# Mutating a helical minibinder against a ParB/Sulfiredoxin domain-containing protein

A tryptophan on one of the target's helices presents its broad indole ring at the binding site, which also takes in basic side chains, an acidic loop and a hydrophobic patch between helices. The target is a ParB/Sulfiredoxin domain-containing protein from Bacillota, possibly a single domain of it, and the binder is a 64-residue miniprotein. All structures and binding changes described here are computational predictions, not observations.

Target sequence: MSQKKNPDYSLKDLQPSQFYISQAKLSNIQAWFHKDDLSNFKPLPVKVLDGIPILTDGHTRAVAAILAGLESVPLVYEEDELDWNLYRYCVEQCNQKGIHSPYDLVDRVISAHEYEEKWIGWCNQVHSKLQQNQK

Starting binder: MKSVEERIRELEEKYGAEEILSADGRFFLAQARDPSLSEEERREYLALYRIDALQRAIFYRGNR

The two are predicted to dock like this:
């Protein structure tokens, strides 16, 4: 019974794959977040890339949990097929920026407008560039 | 080069909107469909949903 299908990591051990948190999304999640009752908390998706457990999504919920004083939340292995080369690049960029856990994102909350331009726009540029360079 | 918006449309046509969304995106979309919300609340959820969908369109590969 001790065999687990789900990941068992503390928040401090999860490697982010993005550099920013939207204030608009964080504010909305904080209005509904219940630190004392996680039964409705959708588990955060994790993918192990090159031996490192990566958050593929749910960075804002991770930050909300940290701000509420939690050290762990429910996790699940990522079930979708995502662009793993793009995720590896994003993780490399996180490492260069000193972002090694969701704790490092607490100081990176930006406006919804900045989030769309600085994060979504950056992702689109990198994705387009990587597609052009494929042989 | 396709815009992210064009890619969202293509993925939605191929897989269905709910299938490509993250857990957060599904929550925002479901909230936006609640008729008891004010117009301002619904607009907020639709804006949150849109940003999630844009990111998912960039990273999502499906089964291919």
């Amino acid at each position: 019974m001790s065999q687990k299908k789900n990941p068992d990591y503390s928040l401090k051990d999860l490697q982010p794959s993005q550099f920013y948190i939207s204030q608009a999304k964080l504010s909305n999640i904080q209005a509904w977040f219940h630190k004392d009752d996680l039964s409705n908390f959708k588990p955060l998706p994790v993918k192990v890339l090159d031996g490192i457990p990566i958050l593929t999504d749910g960075h804002t919920r991770a930050v909300a949990a940290i701000l509420a004083g939690l050290e762990s939340v429910p996790l699940v292995y990522e079930e979708d097929e995502l662009d793993w080369n793009l995720y590896r690049y994003c993780v490399e960029q996180c490492n260069q920026k000193g972002i090694h856990s969701p704790y490092d994102l607490v100081d990176r909350v930006i406006s919804a407008h900045e989030y769309e331009e600085k994060w979504i726009g950056w992702c689109n540029q990198v994705h387009s560039k990587l597609q052009q360079n494929q042989k | 080069m396709k815009s992210v918006e064009e890619r969202i449309r293509e993925l939605e046509e191929k897989y269905g909107a709910e299938e490509i969304l993250s857990a957060d995106g599904r929550f925002f979309l479901a909230q936006a469909r609640d008729p008891s919300l004010s117009e301002e609340e619904r607009r907020e959820y639709l804006a949150l949903y849109r940003i999630d969908a844009l990111q998912r369109a960039i990273f999502y590969r499906g089964n291919r």

Each trial mutates the best design so far, called the parent, and is compared with it.

## R61F

Binder R61, at the end of helix 3, lies along target E81, L82 and D83, with a backbone hydrogen bond to E81 and a salt bridge to D83. The predicted affinity conferred by R61F trails far behind that of the parent, which is retained. No reliable complex emerges. A neutral ring is plausibly a poor substitute for a flexible cation beside this acidic loop.

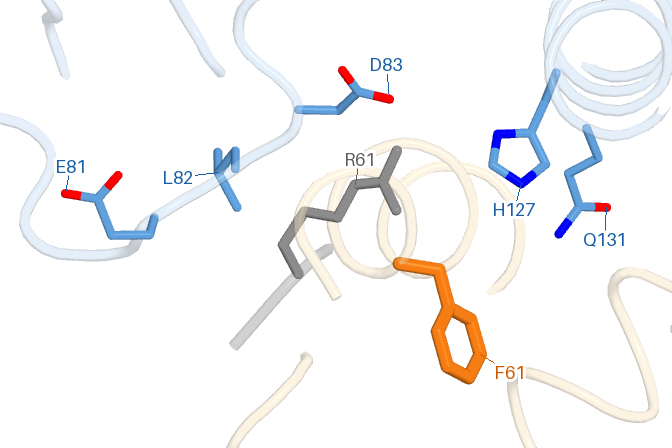
R61F near target E81, L82 and D83, with the old side chain gray, the new one orange and target residues blue. The close-ups each come from a single predicted structure, whose polar contacts are dashed; the text counts only contacts that most of the models share.

## F27R

Binder F27, on helix 2, rests against target W32. Swap in F27R and the design is predicted to bind more strongly, so it becomes the parent. Arginine keeps the W32 contact and adds a hydrogen bond to the backbone of target N40, while target N28 exchanges binder Y45 for F28 and Q31 as partners. The gain may reflect arginine's ability both to lie against an aromatic ring and to donate hydrogen bonds.

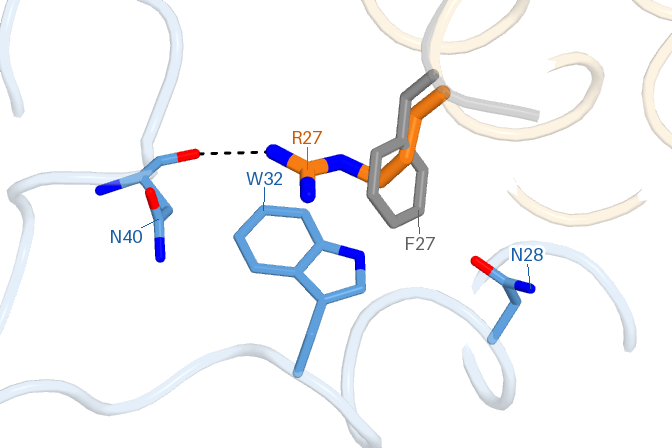
F27R with target N28, W32 and N40.

## I58R/G62R

Binder I58, on helix 3, packs against target C123, N124 and H127, and G62, in the following loop, hydrogen-bonds to target E81 backbone to backbone. The predicted effect of I58R/G62R is severely detrimental, and the pair is discarded. The variant cannot be placed with confidence. Burying a charge at 58 or restricting the backbone at 62 could each be responsible.

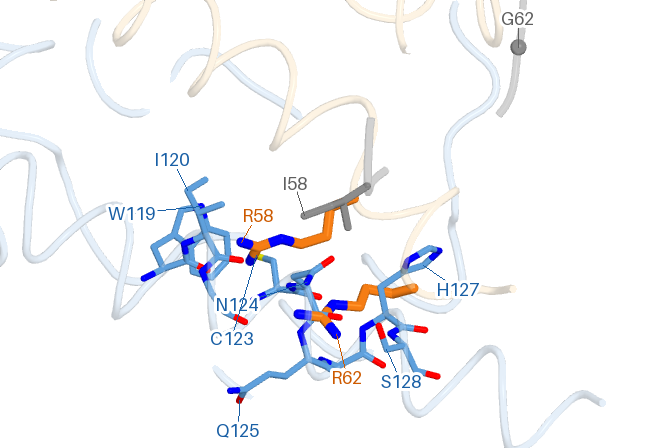
I58R/G62R superposed on the parent pose, near target I120, C123, N124 and H127.

## R61Y

In this parent, binder R61 makes its acidic-loop contacts and also hydrogen-bonds to target H127. The binder bearing R61Y is expected to engage the target far less tightly than the parent does, and is rejected. Tyrosine finds no stable partner, and the neighbouring G62 and N63 lose their hydrogen bonds to the loop. Together with R61F, this suggests that an aromatic ring here unsettles the binder's C-terminal end.

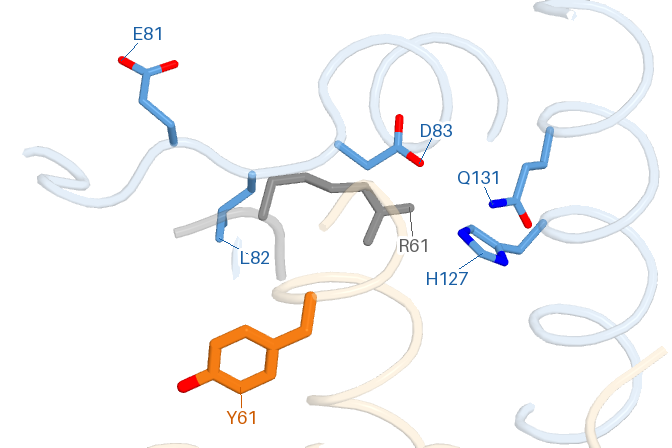
R61Y with target E81, L82, D83 and H127.

## F59L

Binder F59, on helix 3, sits among target L86, Y87, C90 and C123, its backbone hydrogen-bonded to that of D83. The F59L variant shows greatly reduced binding in the model and is not kept. No dependable pose is found. Leucine is hydrophobic but smaller and not flat, so this pocket probably selects for shape as well.

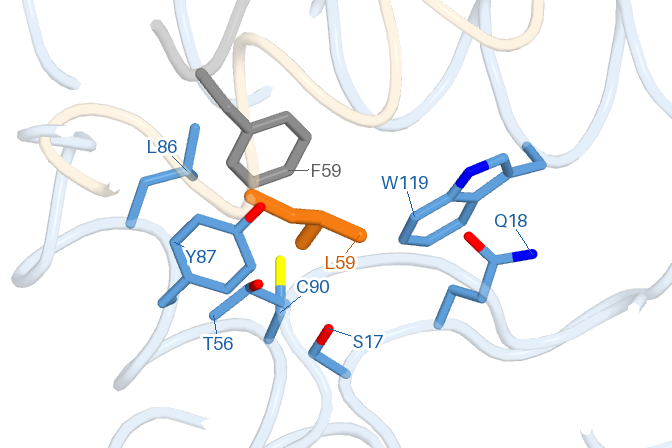
F59L superposed on the parent pose, with target L86, Y87, C90 and W119.

## S22G

Binder S22, in the loop before helix 2, only grazes target D57 in the parent. The computed affinity with S22G roughly equals that of the parent, which stays in place. Glycine is just as marginal a neighbour of D57, and binder N63 loses its hydrogen bond to target D80. The serine hydroxyl appears to contribute little.

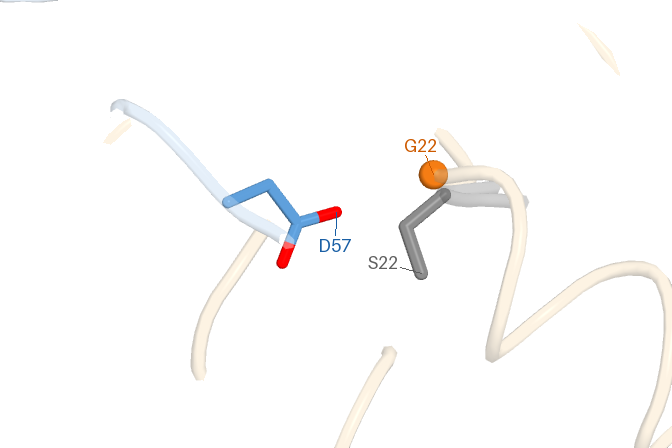
S22G beside target D57.

## L48T

Binder L48, on helix 3, covers target A24, K25 and N28. With L48T swapped in, the design is predicted to be a weaker binder and is set aside. Threonine still touches K25 and hydrogen-bonds to N28, but A24 is left behind and binder Q31 loses its own bond to N28. The new polar contact seemingly cannot replace leucine's wider nonpolar coverage.

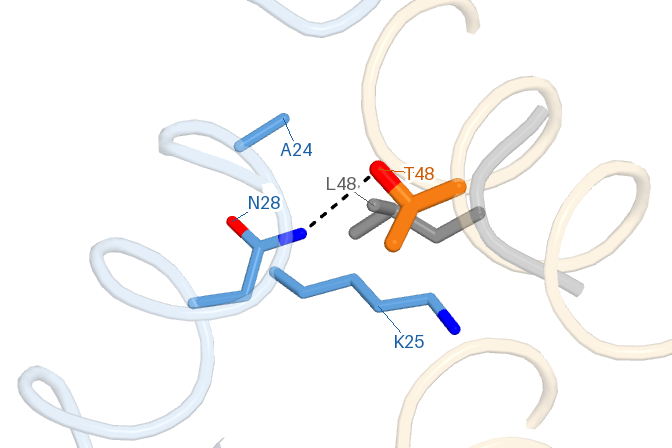
L48T with target A24, K25 and N28.

## R7Q

Binder R7, on helix 1, hydrogen-bonds to target N124. The expected effect of R7Q on affinity is beneficial, and the mutation is carried forward alongside F27R. Glutamine has no persistent target contact. Elsewhere, binder F59 gains packing with target W119 and Y60 with L82, while binder R61 loses its bonds to D83 and H127 and G62 its bond to E81. The benefit may be indirect, through a reseating of helix 3. It also shows that the D83 salt bridge alone is unlikely to explain the results at position 61.

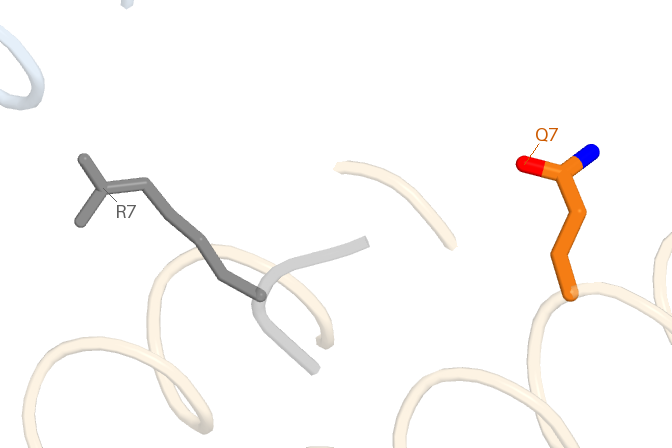
R7Q with the two binders superposed and no target residue near enough to draw.

## R27L

Binder R27 lies against target W32. The binder bearing R27L is modelled as engaging the target less tightly than the parent, so arginine stays. Leucine makes no lasting contact with the target. Both phenylalanine and arginine reach the indole, which suggests that length and a flat end group matter more here than hydrophobicity alone.

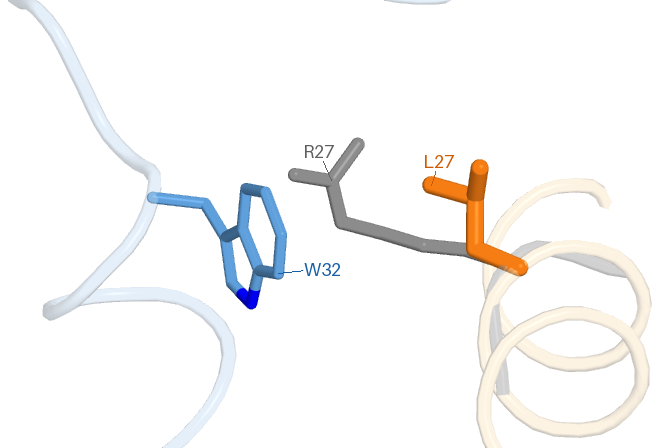
R27L beside target W32.

## A23M

Binder A23, early in helix 2, touches target K42. The A23M variant shows essentially unchanged predicted binding and is not adopted. Methionine meets the same lysine, and a salt bridge appears between binder D52 and target K25 without a net benefit. The position seems to have room for bulk but little to offer in return.

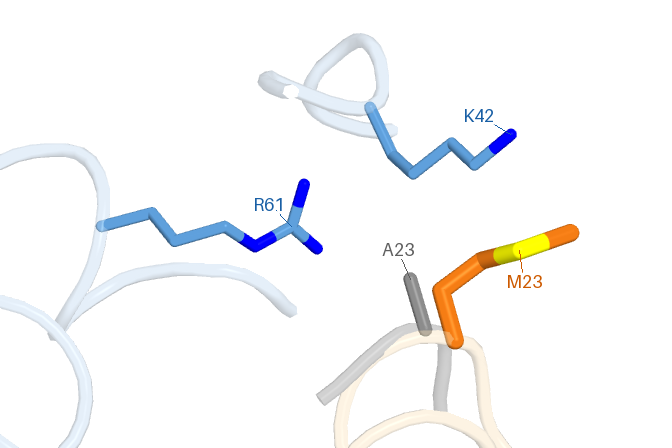
A23M with target K42 and R61.

## F59H

Binder F59 now contacts target W119 as well as L86, Y87, C90 and C123. The affinity predicted for F59H falls far below that of the parent, and the mutation is dropped. The model yields no trustworthy complex. Histidine is flat and aromatic, but its smaller, polar ring is probably ill suited to this largely nonpolar pocket.

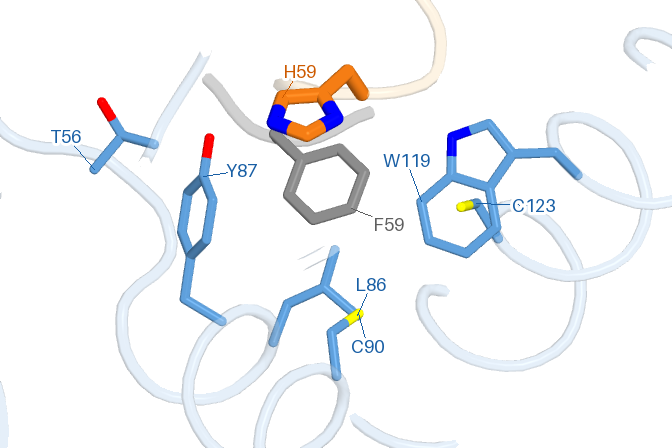
F59H superposed on the parent pose, among target L86, Y87, C90, W119 and C123.

## Y60F

Binder Y60, near the end of helix 3, packs against target D80 and L82. Swap in Y60F and the design is expected to bind much like the parent, which keeps its tyrosine. Phenylalanine preserves both contacts, implying that the ring does the work in this background.

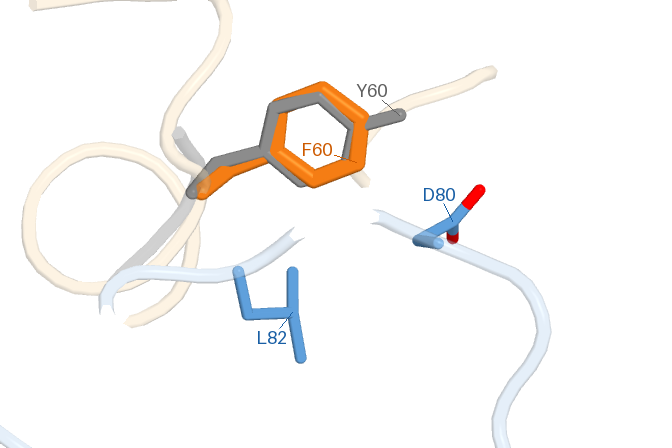
Y60F with target D80 and L82.

## F59W

Binder F59 occupies the pocket lined by target L86, Y87, C90, W119 and C123. The computed effect of F59W is strongly detrimental, and phenylalanine is retained. No convincing binding mode is obtained, perhaps because the indole is too large. With smaller, more polar and larger replacements all disfavoured, the pocket appears closely matched to a phenyl ring.

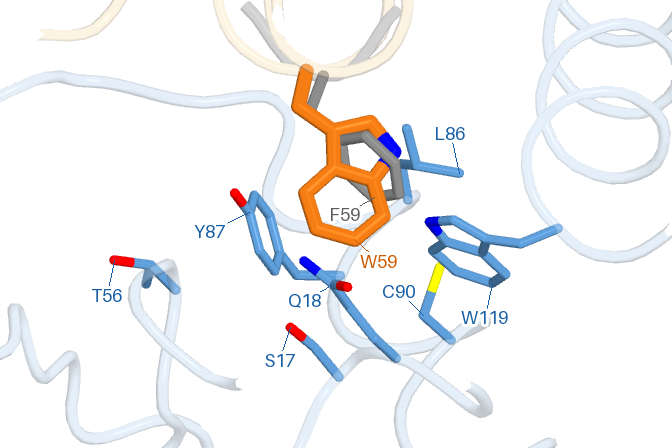
F59W with target L86, Y87, C90 and W119.

## D24S

Binder D24, on helix 2, packs against target K25 and target R61 and forms salt bridges with both. The binder bearing D24S is predicted to engage the target much less tightly than the parent, and is discarded. Serine merely brushes target R61, and the salt bridges vanish. A carboxylate between these basic residues is probably a principal anchor, despite the nearby negative charge of target D57.

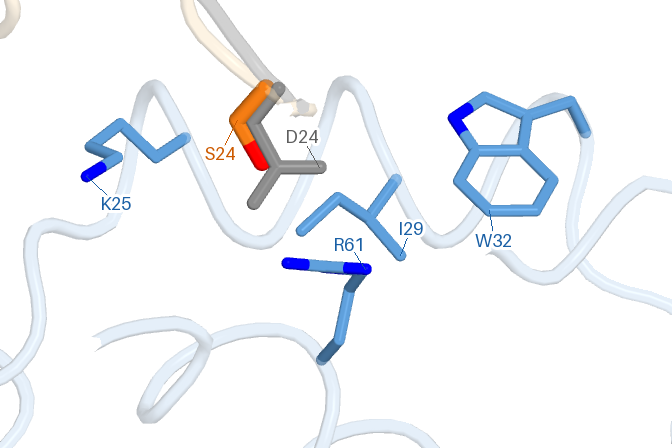
D24S with target K25, I29, W32 and R61.

## R27F/I58A

Binder R27 contacts target W32, while I58 lies against target C123, N124 and H127. The R27F/I58A variant shows sharply reduced binding in the prediction and is not kept. Its position on the target is unresolved. Since the starting design accommodates F27, lost packing at 58 is the likelier cause, although I58A is not tested alone.

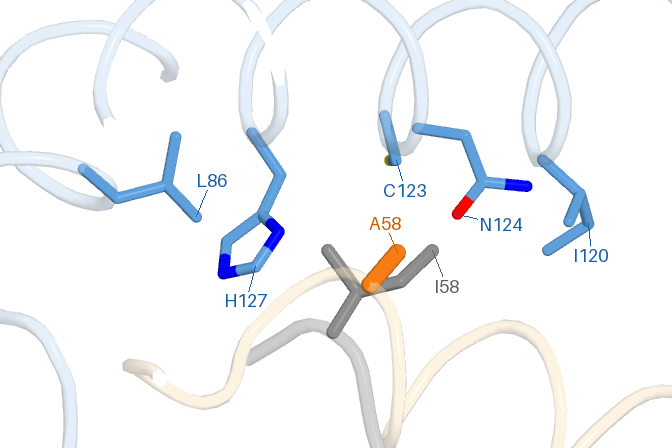
I58A with target L86, I120, C123, N124 and H127.

## R50E/Y60P

On helix 3, binder R50 forms a salt bridge with target E116, and Y60 rests on target D80 and L82. The modelled affinity conferred by R50E/Y60P is far below that of the parent, which stands. No well-defined complex is predicted. Glutamate could repel E116, and proline removes the ring and may distort the backbone next to F59; their shares cannot be separated.

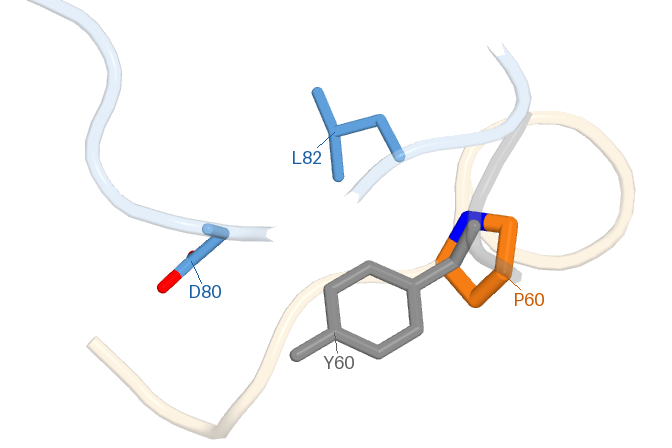
Y60P with target D80 and L82.

## E12D/A53V

Neither binder E12, on helix 1, nor A53, on helix 3, is in regular contact with the target. Swap in E12D/A53V and the predicted result is a stronger binder, which becomes the parent. The new side chains also stay clear of the target. Binder Y60 gains a hydrogen bond to target D80, while binder R61 stops packing on E81 and L82. These shifts do not clearly explain the gain, and neither mutation can be credited individually.

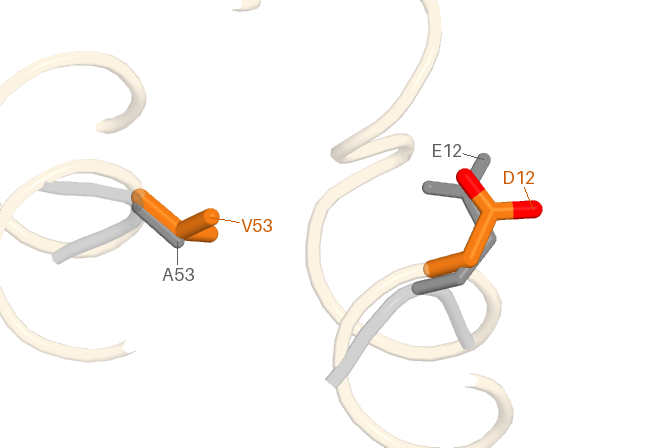
E12D/A53V, with no target residue near enough to draw.

## I51W

Binder I51, on helix 3, packs against target Y115, E116 and I120. The predicted effect of I51W is detrimental, so isoleucine remains. Tryptophan keeps Y115 and I120, hydrogen-bonds to E116 and extends to target S22, A24, K25 and A112. However, binder Q55 loses its hydrogen bond to Y115 and its packing on I120, and Y60 loses its bond to D80. The larger ring may win its contacts by displacing better ones.

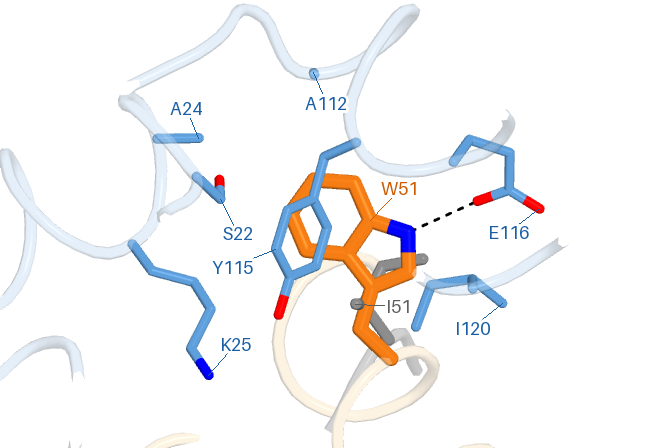
I51W with target S22, A24, K25, A112, Y115, E116 and I120.

## R56E/I58V

Binder R56, on helix 3, makes only glancing contact with target D57 and D80, and I58 packs against target C123, N124 and H127. The binder bearing R56E/I58V is expected to engage the target less tightly than the parent, and is rejected. Glutamate brings a like charge near D57, valine no longer reaches N124, and binder Y60 loses its hydrogen bond to D80. Repulsion, thinner packing or both may be responsible.

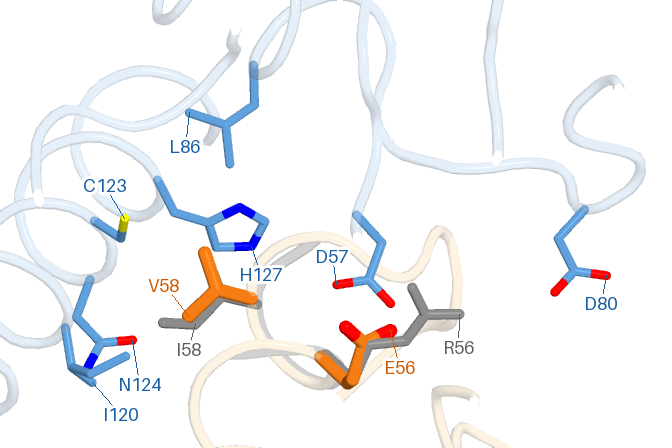
R56E/I58V with target D57, D80, C123, N124 and H127.

## The resulting design and what the target favours

The best design carries R7Q/E12D/F27R/A53V and is predicted to bind far better than the starting binder, with a confidently modelled interface. Of these mutations, only F27R touches the target.

Final binder: MKSVEEQIRELDEKYGAEEILSADGRRFLAQARDPSLSEEERREYLALYRIDVLQRAIFYRGNR

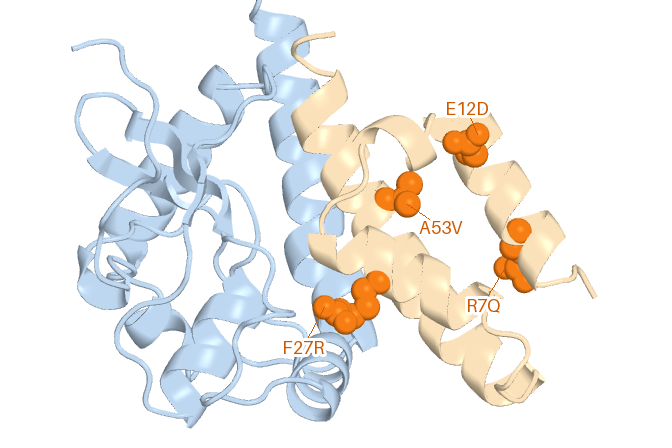
The final complex, with the target pale blue, the binder pale orange and side chains that differ from the start as orange spheres.

The predictions favour a binder anchored by phenylalanine at 59, in the pocket of target L86, Y87, C90, W119 and C123, and by aspartate at 24, between target K25 and R61. Arginine at 27 suits target W32 and the N40 backbone. Medium-sized aliphatic side chains suit 48, 51 and, on less direct evidence, 58, while either tyrosine or phenylalanine serves at 60. Binder Q55 hydrogen-bonds to target Q18, Y115 and W119, and R50 pairs with target E116, though neither is tested alone. Positions 22 and 23 appear permissive.

The predictions disfavour leucine, histidine or tryptophan at 59, loss of the charge at 24, leucine at 27, threonine at 48 and tryptophan at 51. They also disfavour aromatic rings at binder position 61, even though its arginine has no steady contact in the final complex. Acidic residues facing target D57 or E116, proline at 60, and a smaller or charged residue at 58 are best avoided too, with the caveat that these occur only in paired mutations.